# Swapping side chains on a minibinder for a DUF3768 protein

The target is a bacterial DUF3768 domain-containing protein.

Target sequence: MTNERTNPADKTSIIAALNDAVRHNIHKAQGYNQIVITPGISAMIGDATQWTAYRRQRALLRLVMEYDEFSEGNDPHGERDFGSFEWEGTRCYWKIDYYDPKLEWGSNDPADPAQTARVLTILRADEY

Starting binder: MKERVDEIFEKAQELRDEAVRLFEEVERESEDEELRADAWWIINLIMKILSVLYGMKQKLLRQQ

This is the structural model for those sequences.
């Protein structure tokens, strides 16, 4: 078994795992972490009193949860913090930003959940 | 007004945490698909509230 000290590659692996955890459990965000849907996405989901909005939101969140198309070209730092997908005929993105717990500054250490609010945003490409 | 937005945001996060617990309880204790759908939807409605409040928080930060 190798003894590994914390280094940039290990830190990246930790960050990626934390990002996966938020995304794979998108409906159970906890602590400082936050899931944000933009006004454009909200408009496409529609009237919250209708079953169609429920179905659209379920489908949208499933696409984000199941996203696995990371490549060197679109994830060059290996953090798995961004993805592009099509939903309802529209190009959409999801992204994770790392803030301090009060959502005012960038996180001092994205590998430390106690210092980081992960904000996963789902948005239309034209809202980027 | 920033303090009030921050306070409401924190309270909504607490409500979201409770709604998640409710959903887990419903999943464990009921096979009623409508009840499960309702519990899940409550989480998502709170998510929408939080999304609006988040936008307000960011806008207020840009104005400082």
């Amino acid at each position: 078994m190798t003894n590994e000290r914390t280094n940039p590659a290990d830190k990246t692996s930790i960050i990626a795992a934390l990002n996966d955890a938020v995304r794979h459990n998108i409906h159970k965000a906890q602590g400082y972490n936050q899931i944000v849907i933009t006004p454009g996405i909200s408009a496409m989901i529609g009237d919250a009193t209708q079953w169609t909005a429920y179905r659209r939101q379920r489908a949208l969140l499933r696409l984000v949860m199941e996203y696995d198309e990371f490549s060197e070209g679109n994830d060059p730092h290996g953090e798995r913090d961004f993805g592009s997908f099509e939903w309802e005929g529209t190009r959409c993105y999801w992204k994770i930003d790392y803030y301090d717990p009060k959502l005012e500054w960038g996180s001092n250490d994205p590998a430390d959940p106690a210092q980081t609010a992960r904000v996963l945003t789902i948005l239309r490409a034209d809202e980027y | 007004m920033k303090e009030r937005v921050d306070e409401i945001f924190e309270k909504a996060q607490e409500l979201r945490d409770e709604a998640v617990r409710l959903f887990e309880e419903v999943e464990r204790e009921s096979e009623d698909e409508e009840l499960r759908a309702d519990a899940w939807w409550i989480i998502n409605l709170i998510m929408k509230i939080l999304s609006v409040l988040y936008g307000m928080k960011q806008k207020l930060l840009r104005q400082q």

Every structure and outcome here comes from computational prediction rather than measurement.

## Round 1: R16W

Does R16W at least match the starting design?

Result: No, predicted binding falls far short. Arg16, on the binder's first helix, hydrogen-bonds to the backbone of target Ala29, Gly31 and Asn33. Tryptophan trades that network for contact with target His27, apparently a poor exchange.

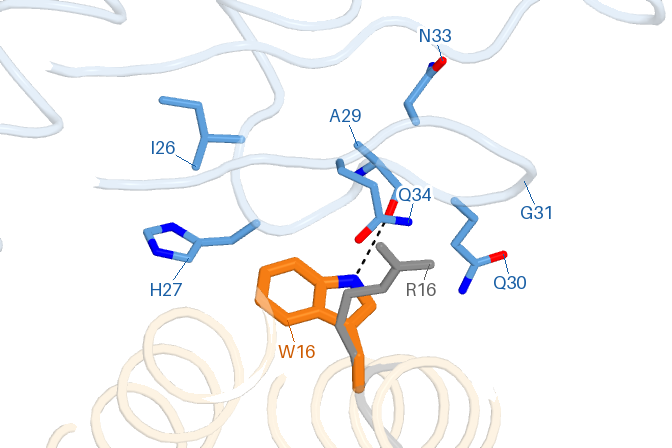
R16W near target Ala29, Gly31 and Asn33, with the old side chain gray, the new one orange and target residues blue. In every panel, a dashed line is a polar contact in that particular model; the text goes by what most predictions agree on, which may be fewer bonds.

## Round 2: V20L and A37L

Are V20L and A37L predicted to strengthen or weaken binding?

Result: To weaken it greatly. Binder Val20 (first helix) rests against target Lys28, and Ala37 (second helix) against target Tyr54. With both enlarged, no reliable binding pose emerges. Either leucine could be crowding the interface.

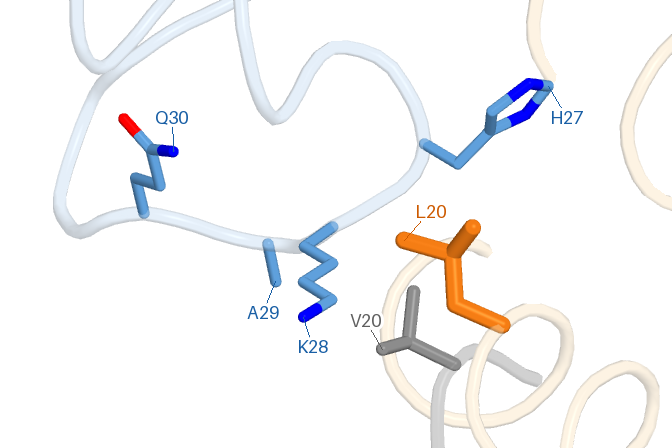
V20L beside target Lys28.

## Round 3: E24N and W40E

How does the variant with E24N and W40E compare with the current lead?

Result: It is predicted to bind more tightly, and both swaps carry forward. On the first helix, Asn24 replaces a salt bridge to target Lys28 with a hydrogen bond. On the second, Glu40 gives up tryptophan's broad packing but hydrogen-bonds to target Tyr54 and lies against target Arg58, whose positive charge may suit it. Neither swap can be credited alone.

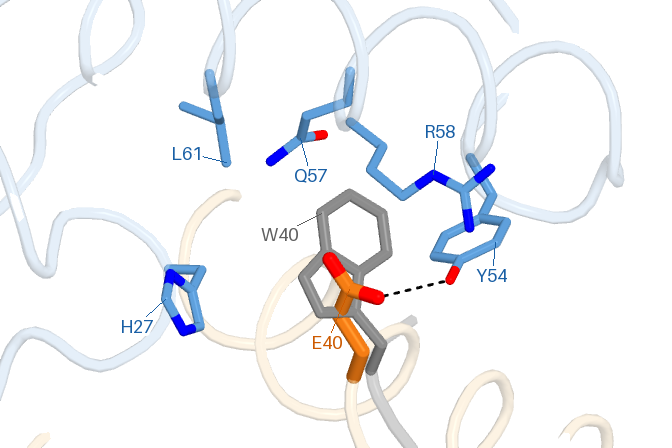
W40E beside target Tyr54 and Arg58.

## Round 4: R16K and S51A

If the current lead acquires R16K and S51A, which way does predicted binding move?

Result: Sharply downward, with no dependable pose. Lysine lacks the branched, donor-rich tip of binder Arg16. Alanine lacks the hydroxyl of second-helix Ser51, which hydrogen-bonds to the backbone of target Ile37. Either loss could be responsible.

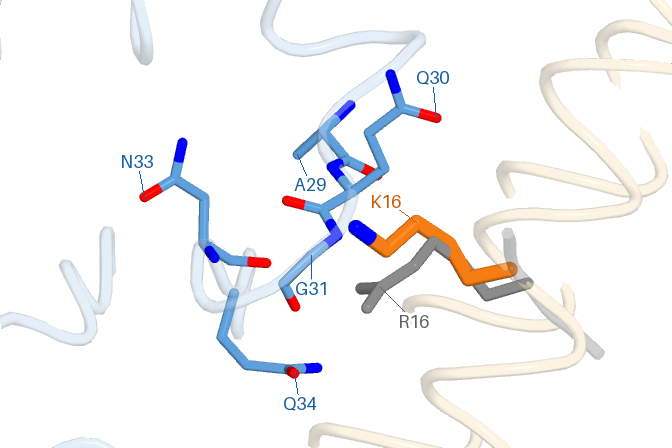
R16K overlaid on the earlier design's pose, near target Ala29, Gly31 and Asn33.

## Round 5: D17E and L61F

Are D17E and L61F likely to reinforce the interaction?

Result: No, they are predicted to undermine it. On the second helix, Phe61 keeps contact with target Glu104 and adds Trp105. On the first, Glu17 loses aspartate's hold on target Gln30 and Gly31, while binder Arg16 lets go of Ala29 and Gln30. These losses at the target loop may outweigh the gain.

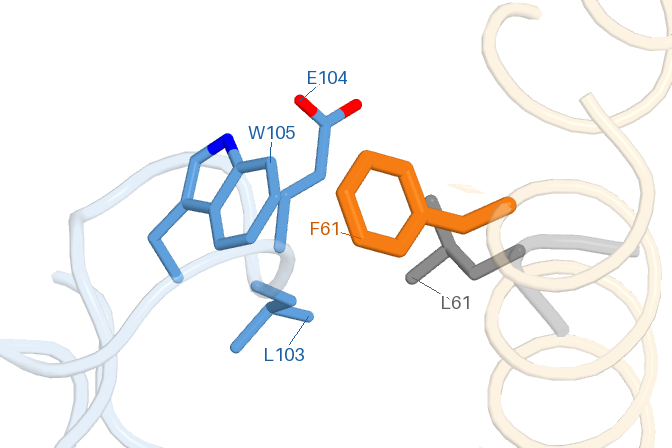
L61F beside target Glu104 and Trp105.

## Round 6: S51T

Is S51T likely to make the binder stickier?

Result: No, the prediction is far less sticky. Binder Ser51 nestles against target Val36 and Ile37 on a strand. Threonine keeps a hydroxyl yet yields no convincing pose, suggesting that even an extra methyl group fits badly.

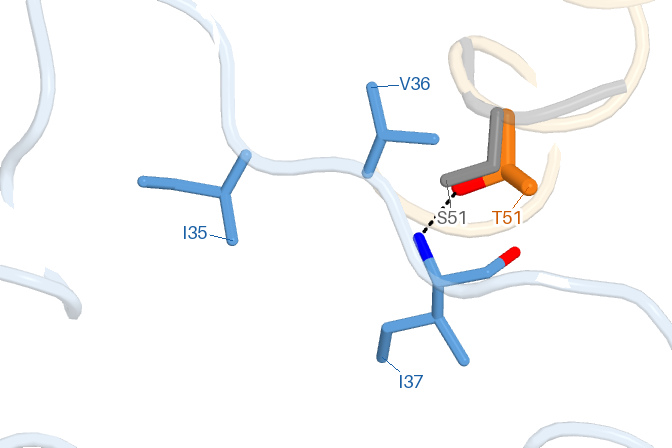
S51T beside target Val36 and Ile37.

## Round 7: W41R and K57Q

Does the variant with W41R and K57Q keep up with the current lead?

Result: No, it is predicted to fall far behind. On the second helix, Trp41 lies against target Gln50, Trp51 and Tyr54, and Lys57 against target Leu103. The variant cannot be placed reliably. Lost aromatic packing is plausible, but either swap may contribute.

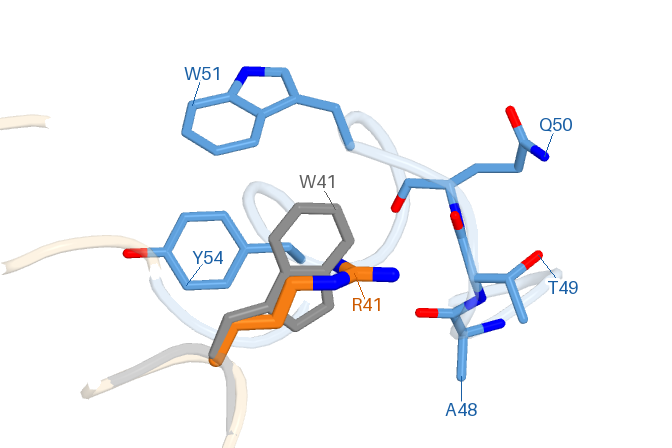
W41R overlaid on the earlier design's pose, near target Trp51 and Tyr54.

## Round 8: N24D

Should N24D strengthen or weaken binding?

Result: It is predicted to weaken it severely. Binder Asn24 hydrogen-bonds to target Lys28, whereas aspartate leaves the pose unresolved. An acid might be expected to suit lysine, as the original glutamate's salt bridge suggests, so the contacts don't explain this.

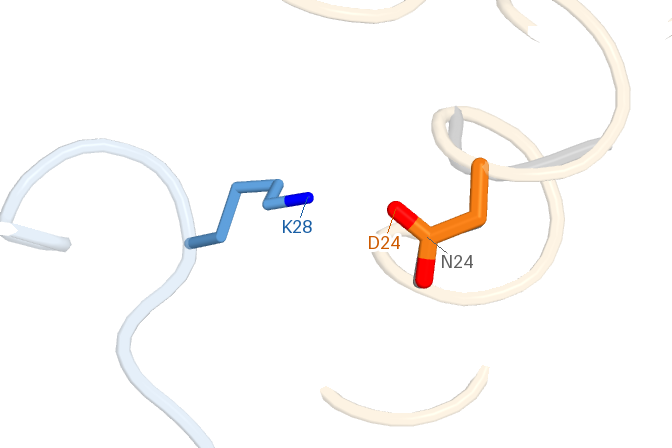
N24D beside target Lys28.

## Round 9: W41H

How does W41H compare with the current lead?

Result: Its modelled binding is weaker. Histidine preserves binder Trp41's hydrogen bond to the backbone of target Ala48 and still touches target Tyr54, but no longer reaches Gln50 or Trp51. The larger ring system seems to matter.

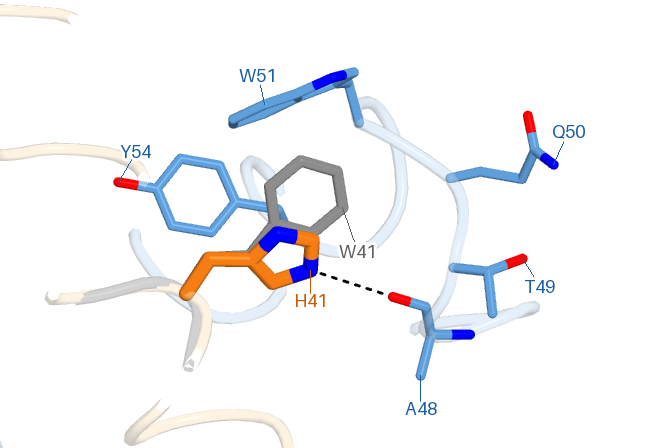
W41H among target Ala48, Trp51 and Tyr54.

## Round 10: Q13D

Where would Q13D take predicted binding?

Result: Steeply down. First-helix Gln13 hydrogen-bonds to target Gln34, which the shorter aspartate only grazes. Binder Arg16 also loses its bonds to target Gly31 and Asn33, perhaps because the new negative charge draws it away.

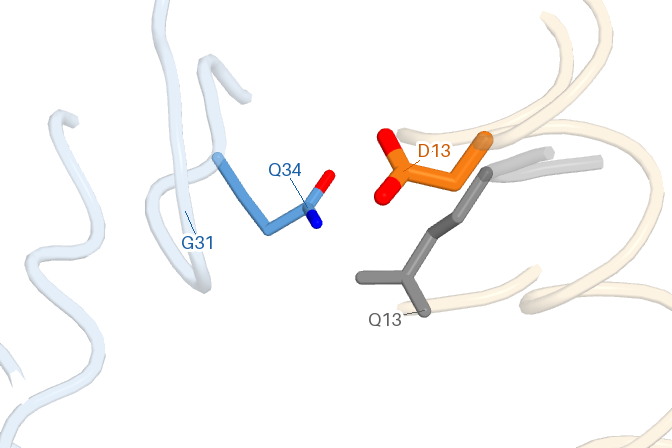
Q13D near target Gly31 and Gln34.

## Round 11: S51W

Is S51W likely to reinforce the interface?

Result: No, it is predicted to undermine it badly. Serine's close fit against target Val36 and Ile37 gives way to an uncertain pose. As with threonine, lack of room is the likely cause.

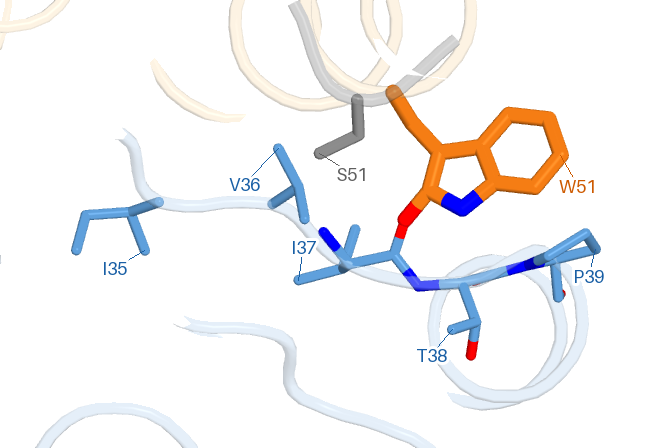
S51W along target Ile35 through Pro39.

## Round 12: A37L

Does A37L alone make the binder stickier?

Result: No, it is expected to be less sticky. Binder Ala37 sits against target Trp51 and Tyr54. Leucine keeps the Trp51 contact but exchanges Tyr54 packing for a backbone hydrogen bond, so a small side chain may fit better.

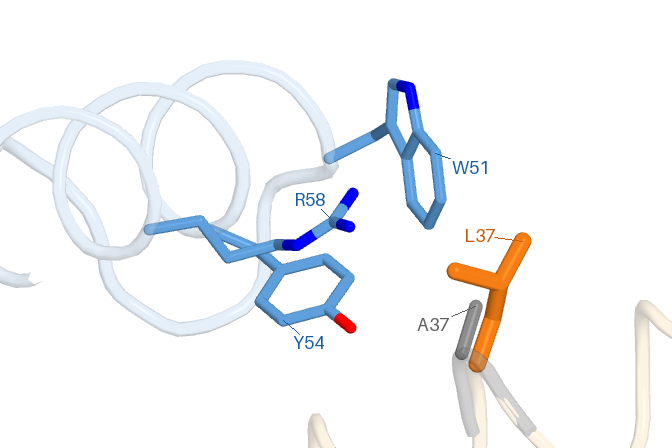
A37L beside target Trp51 and Tyr54.

## Round 13: F23K

Is F23K at least as good as the current lead?

Result: No, computed binding is far worse. First-helix Phe23 leans on target Lys28. Lysine makes no lasting contact, possibly through charge repulsion, and binder Asp17 and Asn24 lose their hydrogen bonds to the target too.

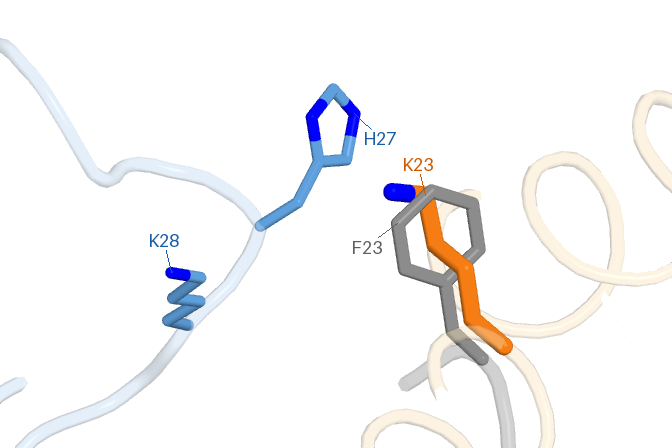
F23K near target His27 and Lys28.

## Round 14: K48L

Is K48L predicted to strengthen or weaken binding?

Result: To strengthen it, and the swap joins the current lead. Second-helix Lys48 hydrogen-bonds to target Ser42 and touches target Ala48. Leucine instead settles against target Ile37 and Gln57. Covering the nonpolar isoleucine is probably worth more than the lost polar bond.

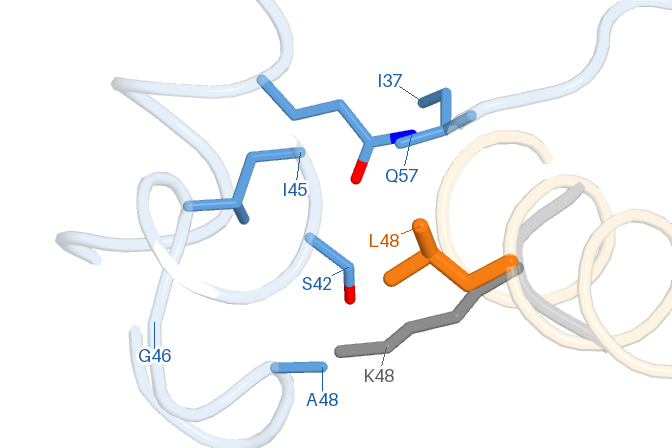
K48L among target Ile37, Ser42 and Gln57.

## Round 15: L50S

How does L50S bind relative to the current lead?

Result: About equally in the prediction, so Leu50 stays. This second-helix leucine touches target Gln34, while serine makes no consistent contact. Binder Gln13 picks up a hydrogen bond to Gln34, which may compensate.

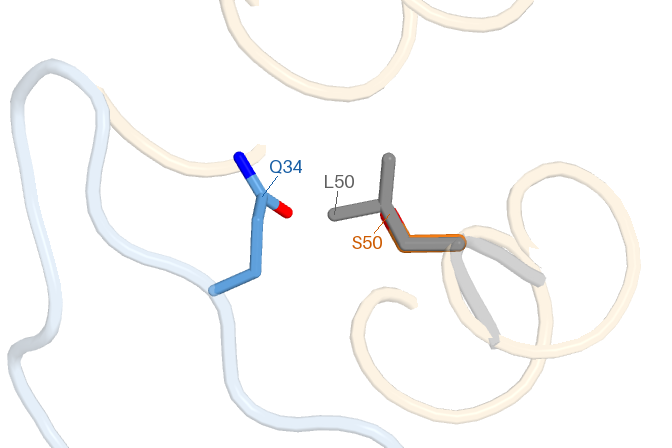
L50S beside target Gln34.

## Round 16: S51F

If the current lead takes on S51F, where does predicted binding go?

Result: Far downward, leaving no trustworthy pose. Phenylalanine's side chain cannot replace serine's hydrogen bond to target Ile37, and its ring probably crowds the strand.

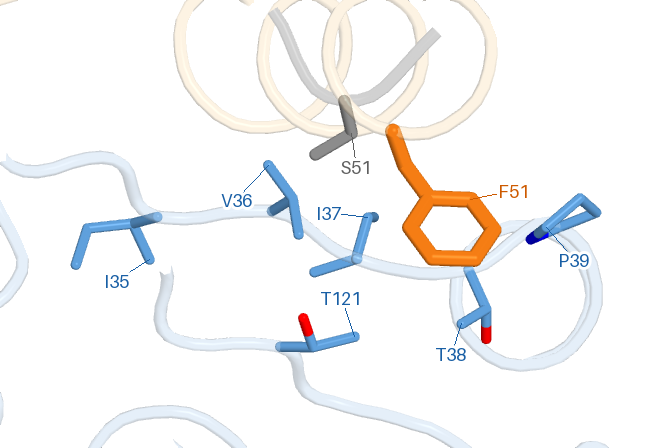
S51F near target Val36, Ile37 and Pro39.

## Round 17: M47I

Is M47I likely to reinforce the interaction?

Result: No, predicted binding is about unchanged, and Met47 stays. This second-helix methionine touches target Ile35, Ile37 and Leu61. Isoleucine loses Leu61 but keeps the others, which appears to be enough nonpolar contact.

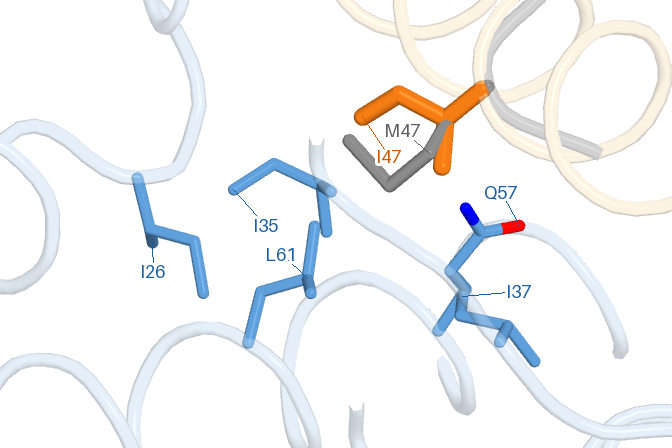
M47I among target Ile35, Ile37 and Leu61.

## Round 18: N44F

Is N44F likely to make the binder stickier?

Result: Yes, it is predicted to be stickier, and the swap is kept. Second-helix Asn44 contacts only target Gln57. Phenylalanine gives up a backbone hydrogen bond there but packs among target His27, Tyr54, Gln57, Arg58 and Leu61. Binder Trp40 covers that same patch in the starting design, and refilling it with a ring likely explains the gain.

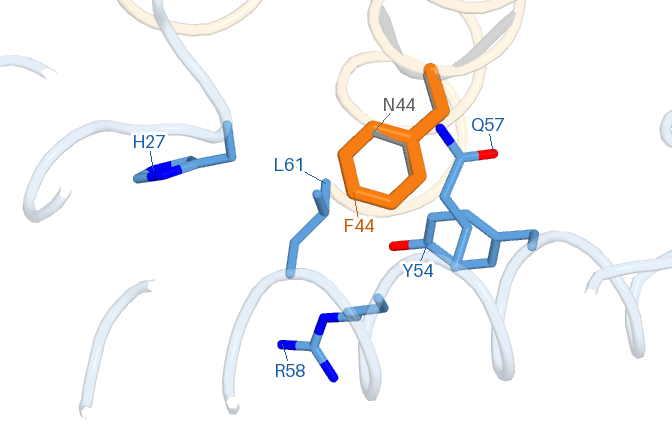
N44F among target His27, Tyr54, Gln57, Arg58 and Leu61.

## The final design: E24N, W40E, N44F and K48L

The round 18 variant is the best overall, with a confidently modelled interface and far better predicted binding than the start.

Final sequence: MKERVDEIFEKAQELRDEAVRLFNEVERESEDEELRADAEWIIFLIMLILSVLYGMKQKLLRQQ

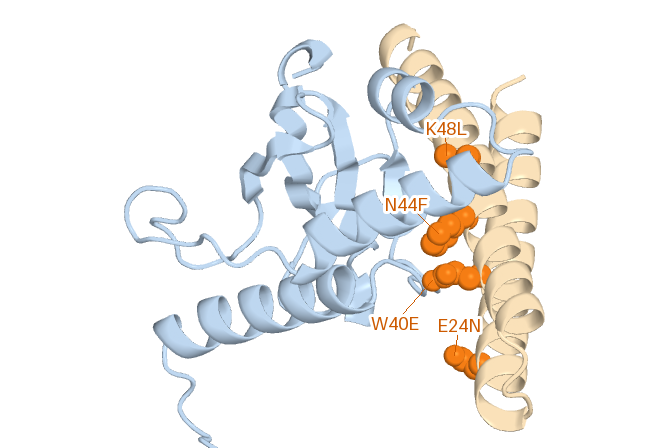
The final complex, with the target pale blue, the binder pale orange and side chains that differ from the start as orange spheres.

## What this target wants

On the binder's first helix, the predictions favor precise hydrogen bonding: Arg16 and probably Asp17 for the target's loop backbone, with glutamine rather than aspartate at 13. Target Lys28 is well served by Phe23 and a neutral Asn24.

On the second helix, they favor large aromatics at 41 and 44 around target Tyr54, and nonpolar side chains at 47 and 48 over target Ile37. Binder Glu40 ends up in a salt bridge with target Arg58, though it is never tested alone. Positions 37 and 51 do best small, especially Ser51, where even threonine is very costly. Position 50 tolerates serine, and 47 isoleucine.

The predictions argue against adding bulk at 37 or 51, shrinking Trp41, replacing Arg16, or putting lysine at 23 or aspartate at 24.